Student: The target is the chromophore lyase CpcS/CpeS from Nostocales.

Target sequence: MSFLILISMTIVQTPASSSNSFPQNWQGTWSGTMFNSPVQGRSQTVPMTLRIQPISNNPMRYSWQITYGTGAKKLVRNYELVAKDQGASHFVIDEKDGTLIDAWWVGDRLYSQFRVKNRLLNTQYERQSNRLHYELVTYQSVSSAQGENEQQKVPFESYQLQVVQSAELSLAK

Starting minibinder: MSDFVAAMLAKPYPAIMTVPLPDGEVTFLLLSERKGNKYIISVVVLEGTADEEEALEELKRRFEEALKEEGEADVEIEIKEVD

Here is the predicted structure of the unmutated complex.
Amino acid sequence: MSFLILISMTIVQTPASSSNSFPQNWQGTWSGTMFNSPVQGRSQTVPMTLRIQPISNNPMRYSWQITYGTGAKKLVRNYELVAKDQGASHFVIDEKDGTLIDAWWVGDRLYSQFRVKNRLLNTQYERQSNRLHYELVTYQSVSSAQGENEQQKVPFESYQLQVVQSAELSLAK
Amino acid sequence: MSDFVAAMLAKPYPAIMTVPLPDGEVTFLLLSERKGNKYIISVVVLEGTADEEEALEELKRRFEEALKEEGEADVEIEIKEVD
Repeated sequence: MSFLILISMTIVQTPASSSNSFPQNWQGTWSGTMFNSPVQGRSQTVPMTLRIQPISNNPMRYSWQITYGTGAKKLVRNYELVAKDQGASHFVIDEKDGTLIDAWWVGDRLYSQFRVKNRLLNTQYERQSNRLHYELVTYQSVSSAQGENEQQKVPFESYQLQVVQSAELSLAK
Repeated sequence: MSDFVAAMLAKPYPAIMTVPLPDGEVTFLLLSERKGNKYIISVVVLEGTADEEEALEELKRRFEEALKEEGEADVEIEIKEVD
């Protein structure tokens, strides 16, 4: 007697992603105010511009130029966004100094996460209509084995929130 | 590890740091990048109640001290004040 096991694999497509239009439909100059909100201390605001343009003769690369401040008092990062696969779910932010940060296109958002020493950084970008949301959250790792109950203690590592940066950028012409 | 080291190492994104001085403080927006054996730290003064040049010297000292604590005392620091 043989059991025929029919594994019906329903390919559940997630709601249609705009990955085929990312990063093409993010091209342009996005400007607004970045809010820097530390857990301890005063908050600050800084003008922020993100300029995304295709790079001539390289369809896998877009400029990802970030400008903080305006006029003569500004800081510029000339990064590039590099597609790592043709399905366009895996990207890299190339800082042009040998540093490569993985970025993942999932659910209409671009996610990055990396750790440097005891600092964990998580970033997100999301376009909604003519607004582009930027968020960065930084944590410091803190090891603990304490719980509320001595019998239920489980070793774990917690992350202490340090700073949140956020911006709502508007598309300029 | 000091806030200055963390700021240098998180160079993909801006750091905002306040440098205390005896008579006040200065808050900087800064971006770091590593080129070879040198950190280049570009700064803009956001606000402050103390002498800016003195604050820049203190900022550099704190970064140099932090690199030394991380065992990177051979790495140079250049602070570029944005005009």

All structures and binding changes here are computed predictions, not lab measurements.

The first trial is Y13Q, replacing a binder loop tyrosine that touches target F114, T123 and L136. What happens?

Tutor: Computed binding goes up, making this the current lead. Glutamine keeps target L136 and hydrogen-bonds to T138, so a polar tip seems to suit this spot.

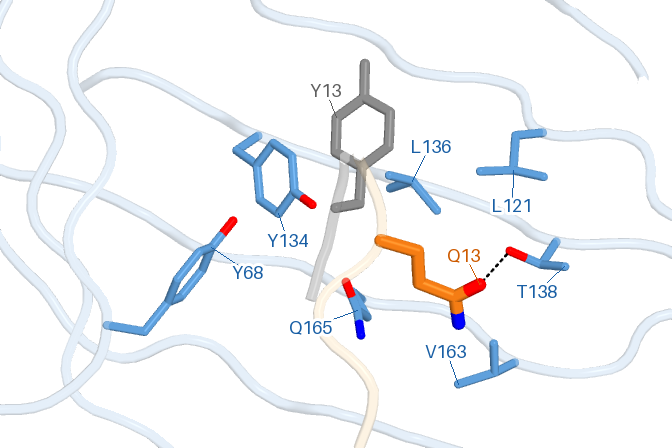
Y13Q near target L136 and T138, with the old side chain gray, the new one orange and target residues blue. The close-ups each come from a single predicted structure, whose polar contacts are dashed; the description keeps to bonds found in a majority of the models.

Student: Next come L9I and I16H together. Binder L9, in helix 1, touches target V116 and K117; I16, in strand 1, meets target N36 and Q44.

Tutor: Computed binding goes down sharply. The binder cannot be placed reliably, so contacts offer no explanation, and neither substitution can be singled out.

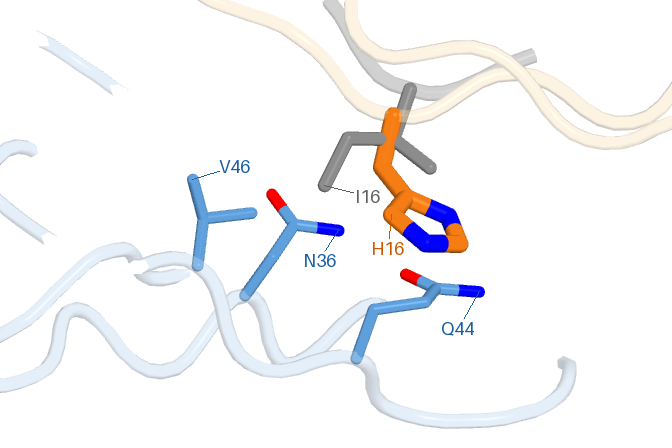
I16H laid onto the earlier pose, beside target N36, Q44 and V46.

Student: What about L31E? This strand 2 leucine rests against target Y68, L75 and R77.

Tutor: It sends computed binding down. Glutamate forms a salt bridge with target R77 but leaves Y68, and binder S32 loses its backbone hydrogen bond to R77. The charge pair probably cannot replace the nonpolar packing.

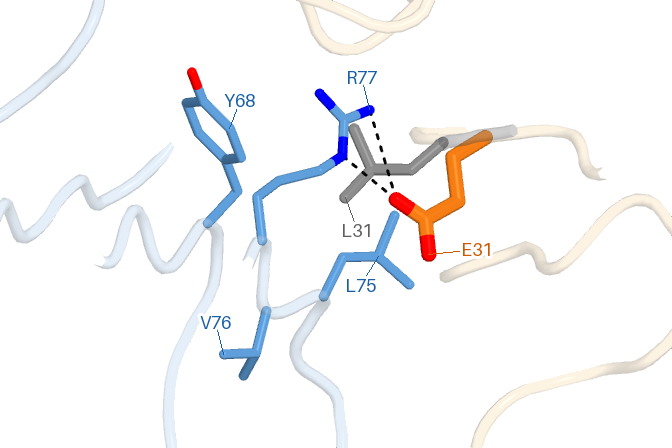
L31E among target Y68, L75, V76 and R77.

Student: M1Y changes the binder's first residue, which lies against target K117 and R119.

Tutor: Computed binding goes down. Tyrosine finds no lasting contact, perhaps because a rigid ring follows those long side chains less easily than methionine does.

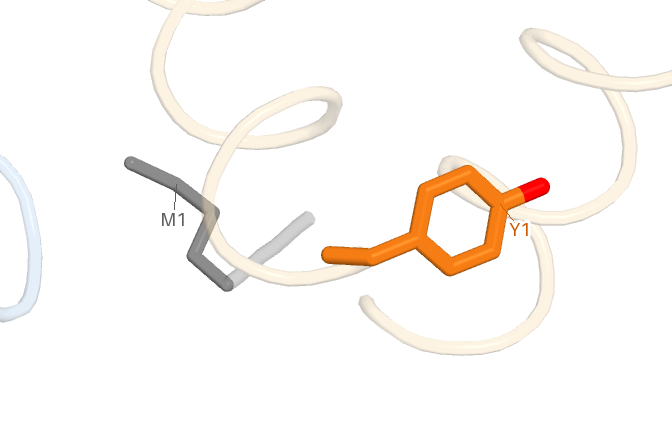
M1Y, with the old binder laid onto the new pose.

Student: And T27Q, at a strand 2 position with no stable target contact?

Tutor: Here computed binding goes down. Glutamine only grazes target R42 and Q44, which doesn't explain the drop.

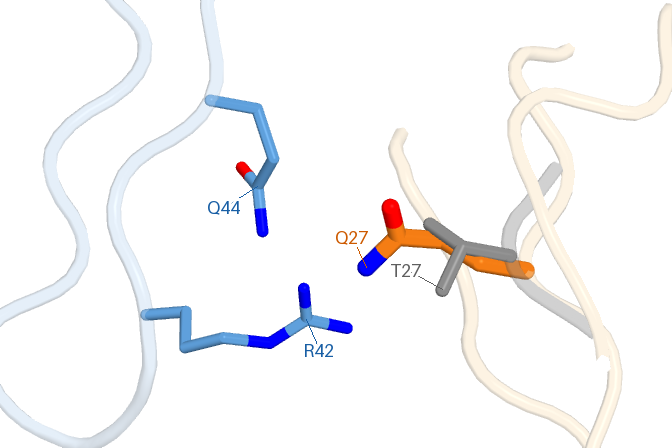
T27Q near target R42 and Q44.

Student: L31D returns to the binder leucine against target Y68, L75 and R77. How does aspartate fare?

Tutor: Computed binding goes down. Like glutamate, it pairs with target R77 and gives up Y68, suggesting that the aromatic ring needs a nonpolar partner.

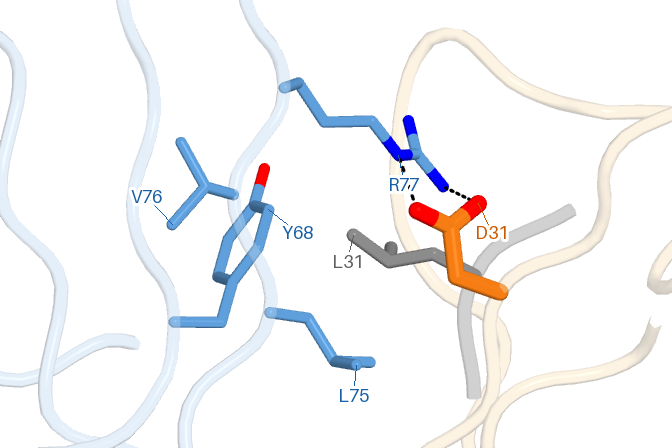
L31D among target Y68, L75, V76 and R77.

Student: I16T replaces the strand 1 isoleucine that touches target N36 and Q44.

Tutor: That takes computed binding far down. Threonine hydrogen-bonds to target N36 but loses Q44. The pose shifts, and binder M1 and D3 lose their contacts with target R119. Isoleucine's bulk may help seat the binder, even among polar neighbors.

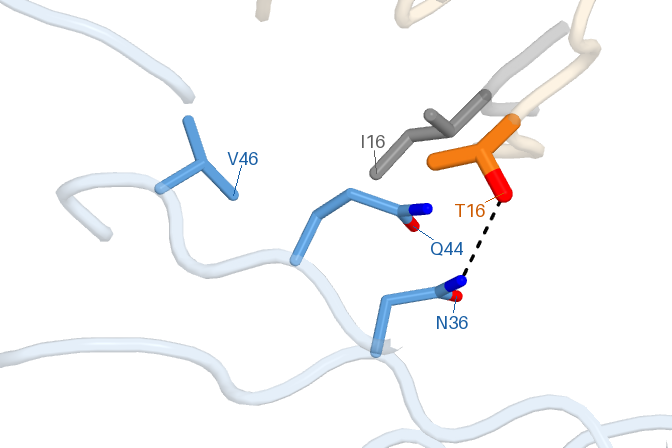
I16T beside target N36, Q44 and V46.

Student: What of K11S with E81R? Binder K11, in a loop, makes salt bridges to target E95 and D97 and a backbone hydrogen bond to R77. Binder E81, in strand 4, has no lasting contact.

Tutor: Computed binding goes up, and both join the current lead. Serine only brushes target R77, V116 and L121, while binder R81 stays unengaged. Binder P12 gains a backbone hydrogen bond to target R77, and F4 and A7 gain contacts as M1 and D3 lose theirs. A smaller residue may let the loop and helix settle differently, though neither substitution is tested alone.

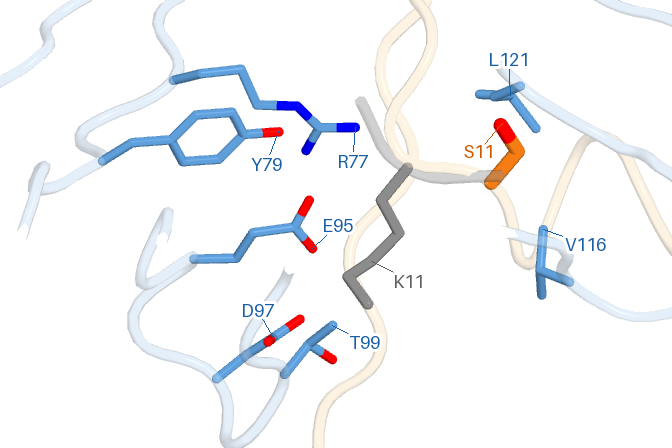
K11S near target R77, E95, D97, V116 and L121.

Student: V82K alters a loop valine near the binder's C-terminus that touches target L75.

Tutor: With it, computed binding goes up, so the current lead takes it on. Lysine still touches target L75, and binder D83 gains a salt bridge to target K73. The long side chain probably preserves packing while its neighbor finds a charged partner.

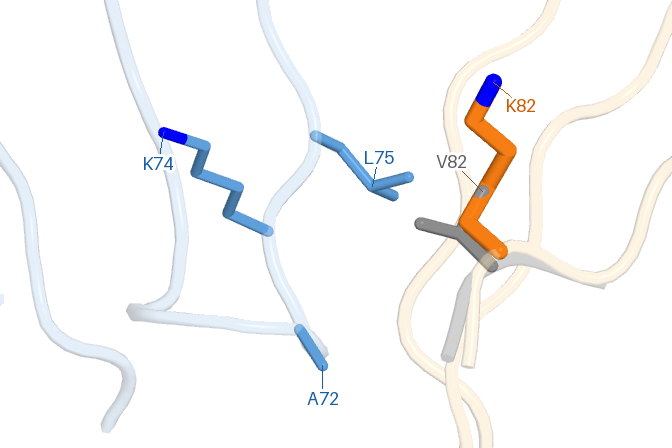
V82K beside target A72, K74 and L75.

Student: Now F4D with L31F. In the current lead, helix 1's F4 touches target Q140 and Q162, and L31 touches target Y68, L75, V76 and R77.

Tutor: Computed binding goes down steeply. Aspartate trades the glutamines for a salt bridge to target R119, and the new phenylalanine loses target Y68 and V76. The ring may fit poorly where leucine sits, but either substitution could be responsible.

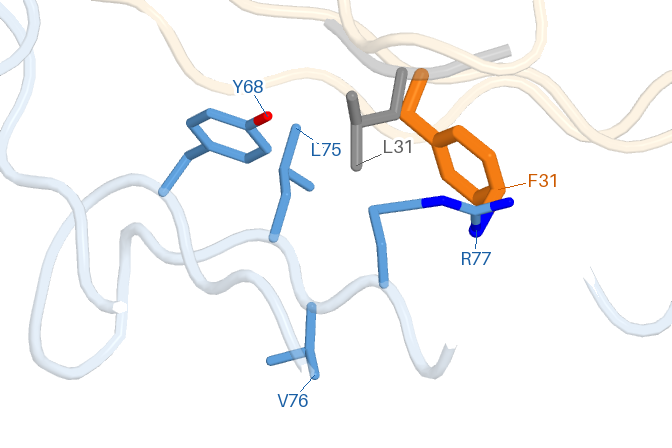
L31F among target Y68, L75, V76 and R77.

Student: How does A7Y do? That helix 1 alanine sits against target K117.

Tutor: It brings computed binding down. Tyrosine reaches target V116, R119 and L121, but binder A6 loses target K117, and binder Q13 loses a hydrogen bond to target R119. The extra bulk seems to disturb nearby contacts.

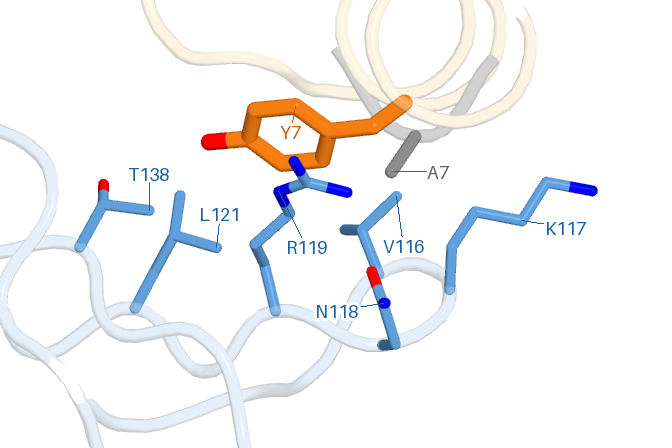
A7Y near target V116, K117, R119 and L121.

Student: P14A replaces a loop proline nestled against target M34, Y68 and Q165, with a backbone hydrogen bond to Q165.

Tutor: Computed binding goes down. Alanine retains the hydrogen bond and target Y68, but loses the packing against M34 and Q165. Proline likely both fills this space and stiffens the loop.

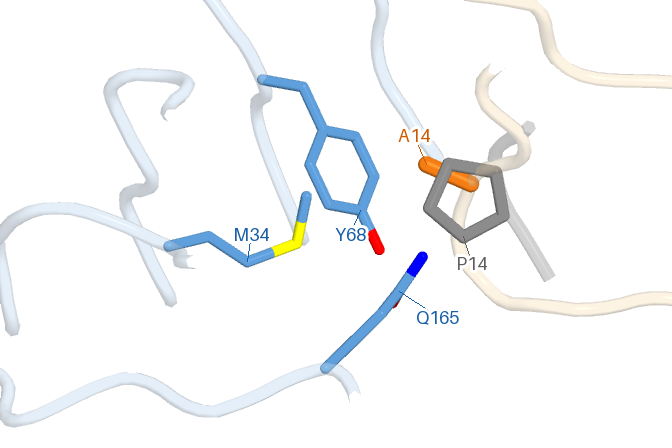
P14A beside target M34, Y68 and Q165.

Student: And A10R, at another helix 1 alanine touching target K117?

Tutor: Computed binding goes a long way down. Arginine reaches target V116 but puts its positive charge near K117, which binder A6 and A7 no longer touch. Repulsion is a likely cause.

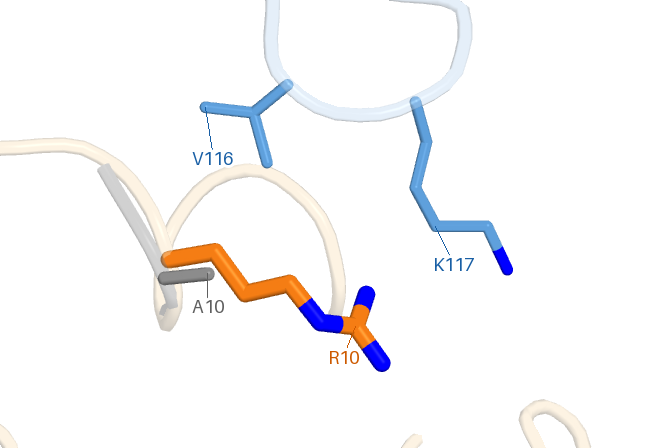
A10R near target V116 and K117.

Student: V44D changes a strand 3 valine lying against target K73 and L75.

Tutor: This moves computed binding down. Aspartate hydrogen-bonds to target T70 instead, while binder V45 and D83 both let go of target K73. The new bonds apparently don't repay those losses.

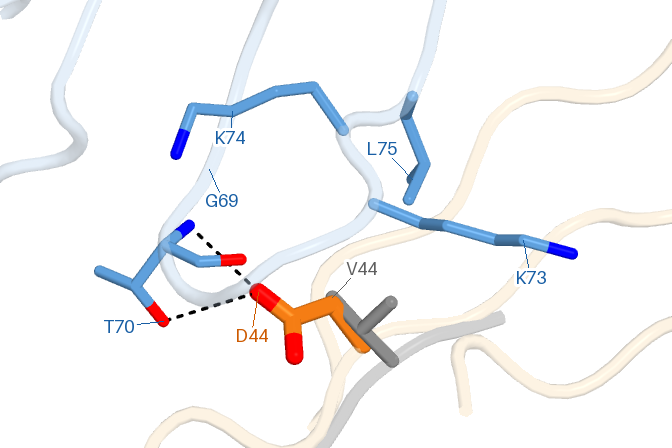
V44D near target T70, K73 and L75.

Student: What about M8F with S11K? Binder M8, in helix 1, touches target R119, and loop residue S11 touches target V116.

Tutor: For the pair, computed binding goes down. Phenylalanine has no lasting contact. Lysine regains its salt bridge to target E95 and touches F114 and V116, but binder P12 loses its backbone bond to target R77. That fits a preference for a small residue at position 11, without isolating it.

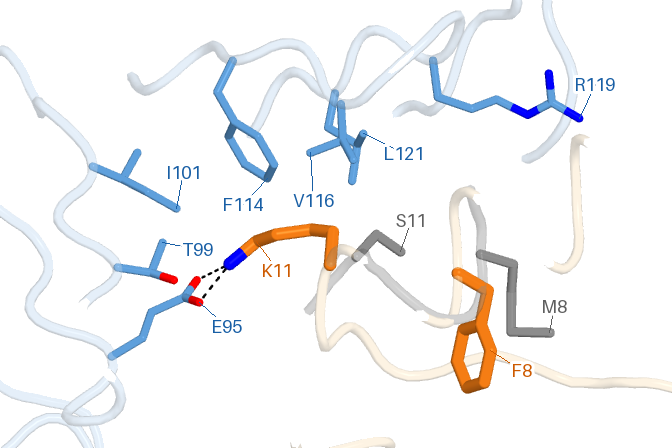
S11K and M8F near target E95, F114, V116 and R119.

Student: M8E puts glutamate in place of that same methionine beside target R119.

Tutor: Computed binding holds about level, and the current lead stays. Glutamate keeps the contact with target R119 and adds a salt bridge, while binder Q13 loses its hydrogen bond to that arginine. The changes may cancel.

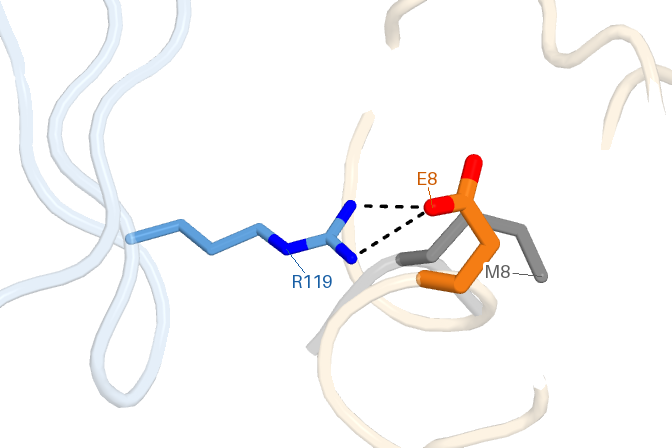
M8E beside target R119.

Student: And F4R, replacing the helix 1 phenylalanine against target Q140 and Q162?

Tutor: Computed binding is essentially unchanged, so the substitution isn't kept. Arginine still touches target Q162, suggesting that an aromatic ring is dispensable here.

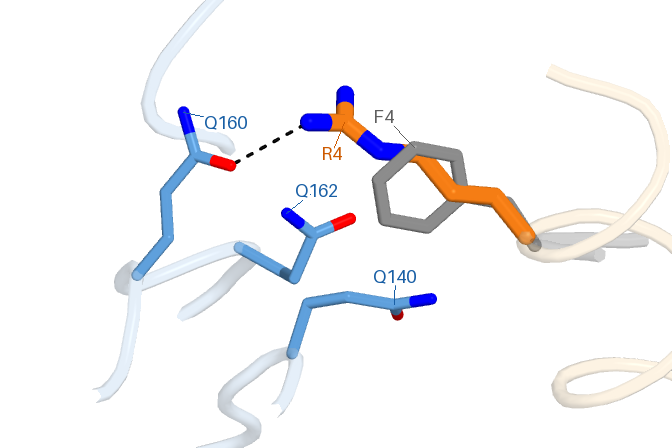
F4R near target Q140, Q160 and Q162.

Student: Which design comes out best overall?

Tutor: The one carrying K11S, Y13Q, E81R and V82K. Its computed binding is far above the starting design's, and its interface is predicted with confidence.

Final sequence: MSDFVAAMLASPQPAIMTVPLPDGEVTFLLLSERKGNKYIISVVVLEGTADEEEALEELKRRFEEALKEEGEADVEIEIKRKD

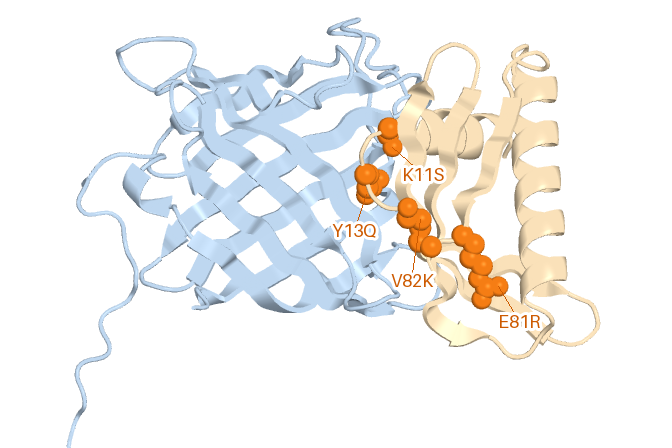
The final complex, with the target pale blue, the binder pale orange and side chains that differ from the start as orange spheres.

Student: So what does this target want from a binder?

Tutor: In the binder's loop, the predictions favor glutamine at 13 to hydrogen-bond with target T138, proline at 14 against target M34, Y68 and Q165, and possibly a small residue at 11.

On the strands they favor branched, nonpolar side chains: I16 against target N36 and Q44, L31 against target Y68 and L75, and V44 against target K73 and L75. Near the C-terminus they favor lysine at 82, with D83 pairing with target K73.

In helix 1 they favor alanines at 7 and 10 facing target K117, while position 4 tolerates arginine and position 8 glutamate.

They argue against bulk at 7, positive charge at 10, threonine at 16, and acidic residues at 31 or 44. A new salt bridge or hydrogen bond tends not to raise predicted binding when it costs close packing.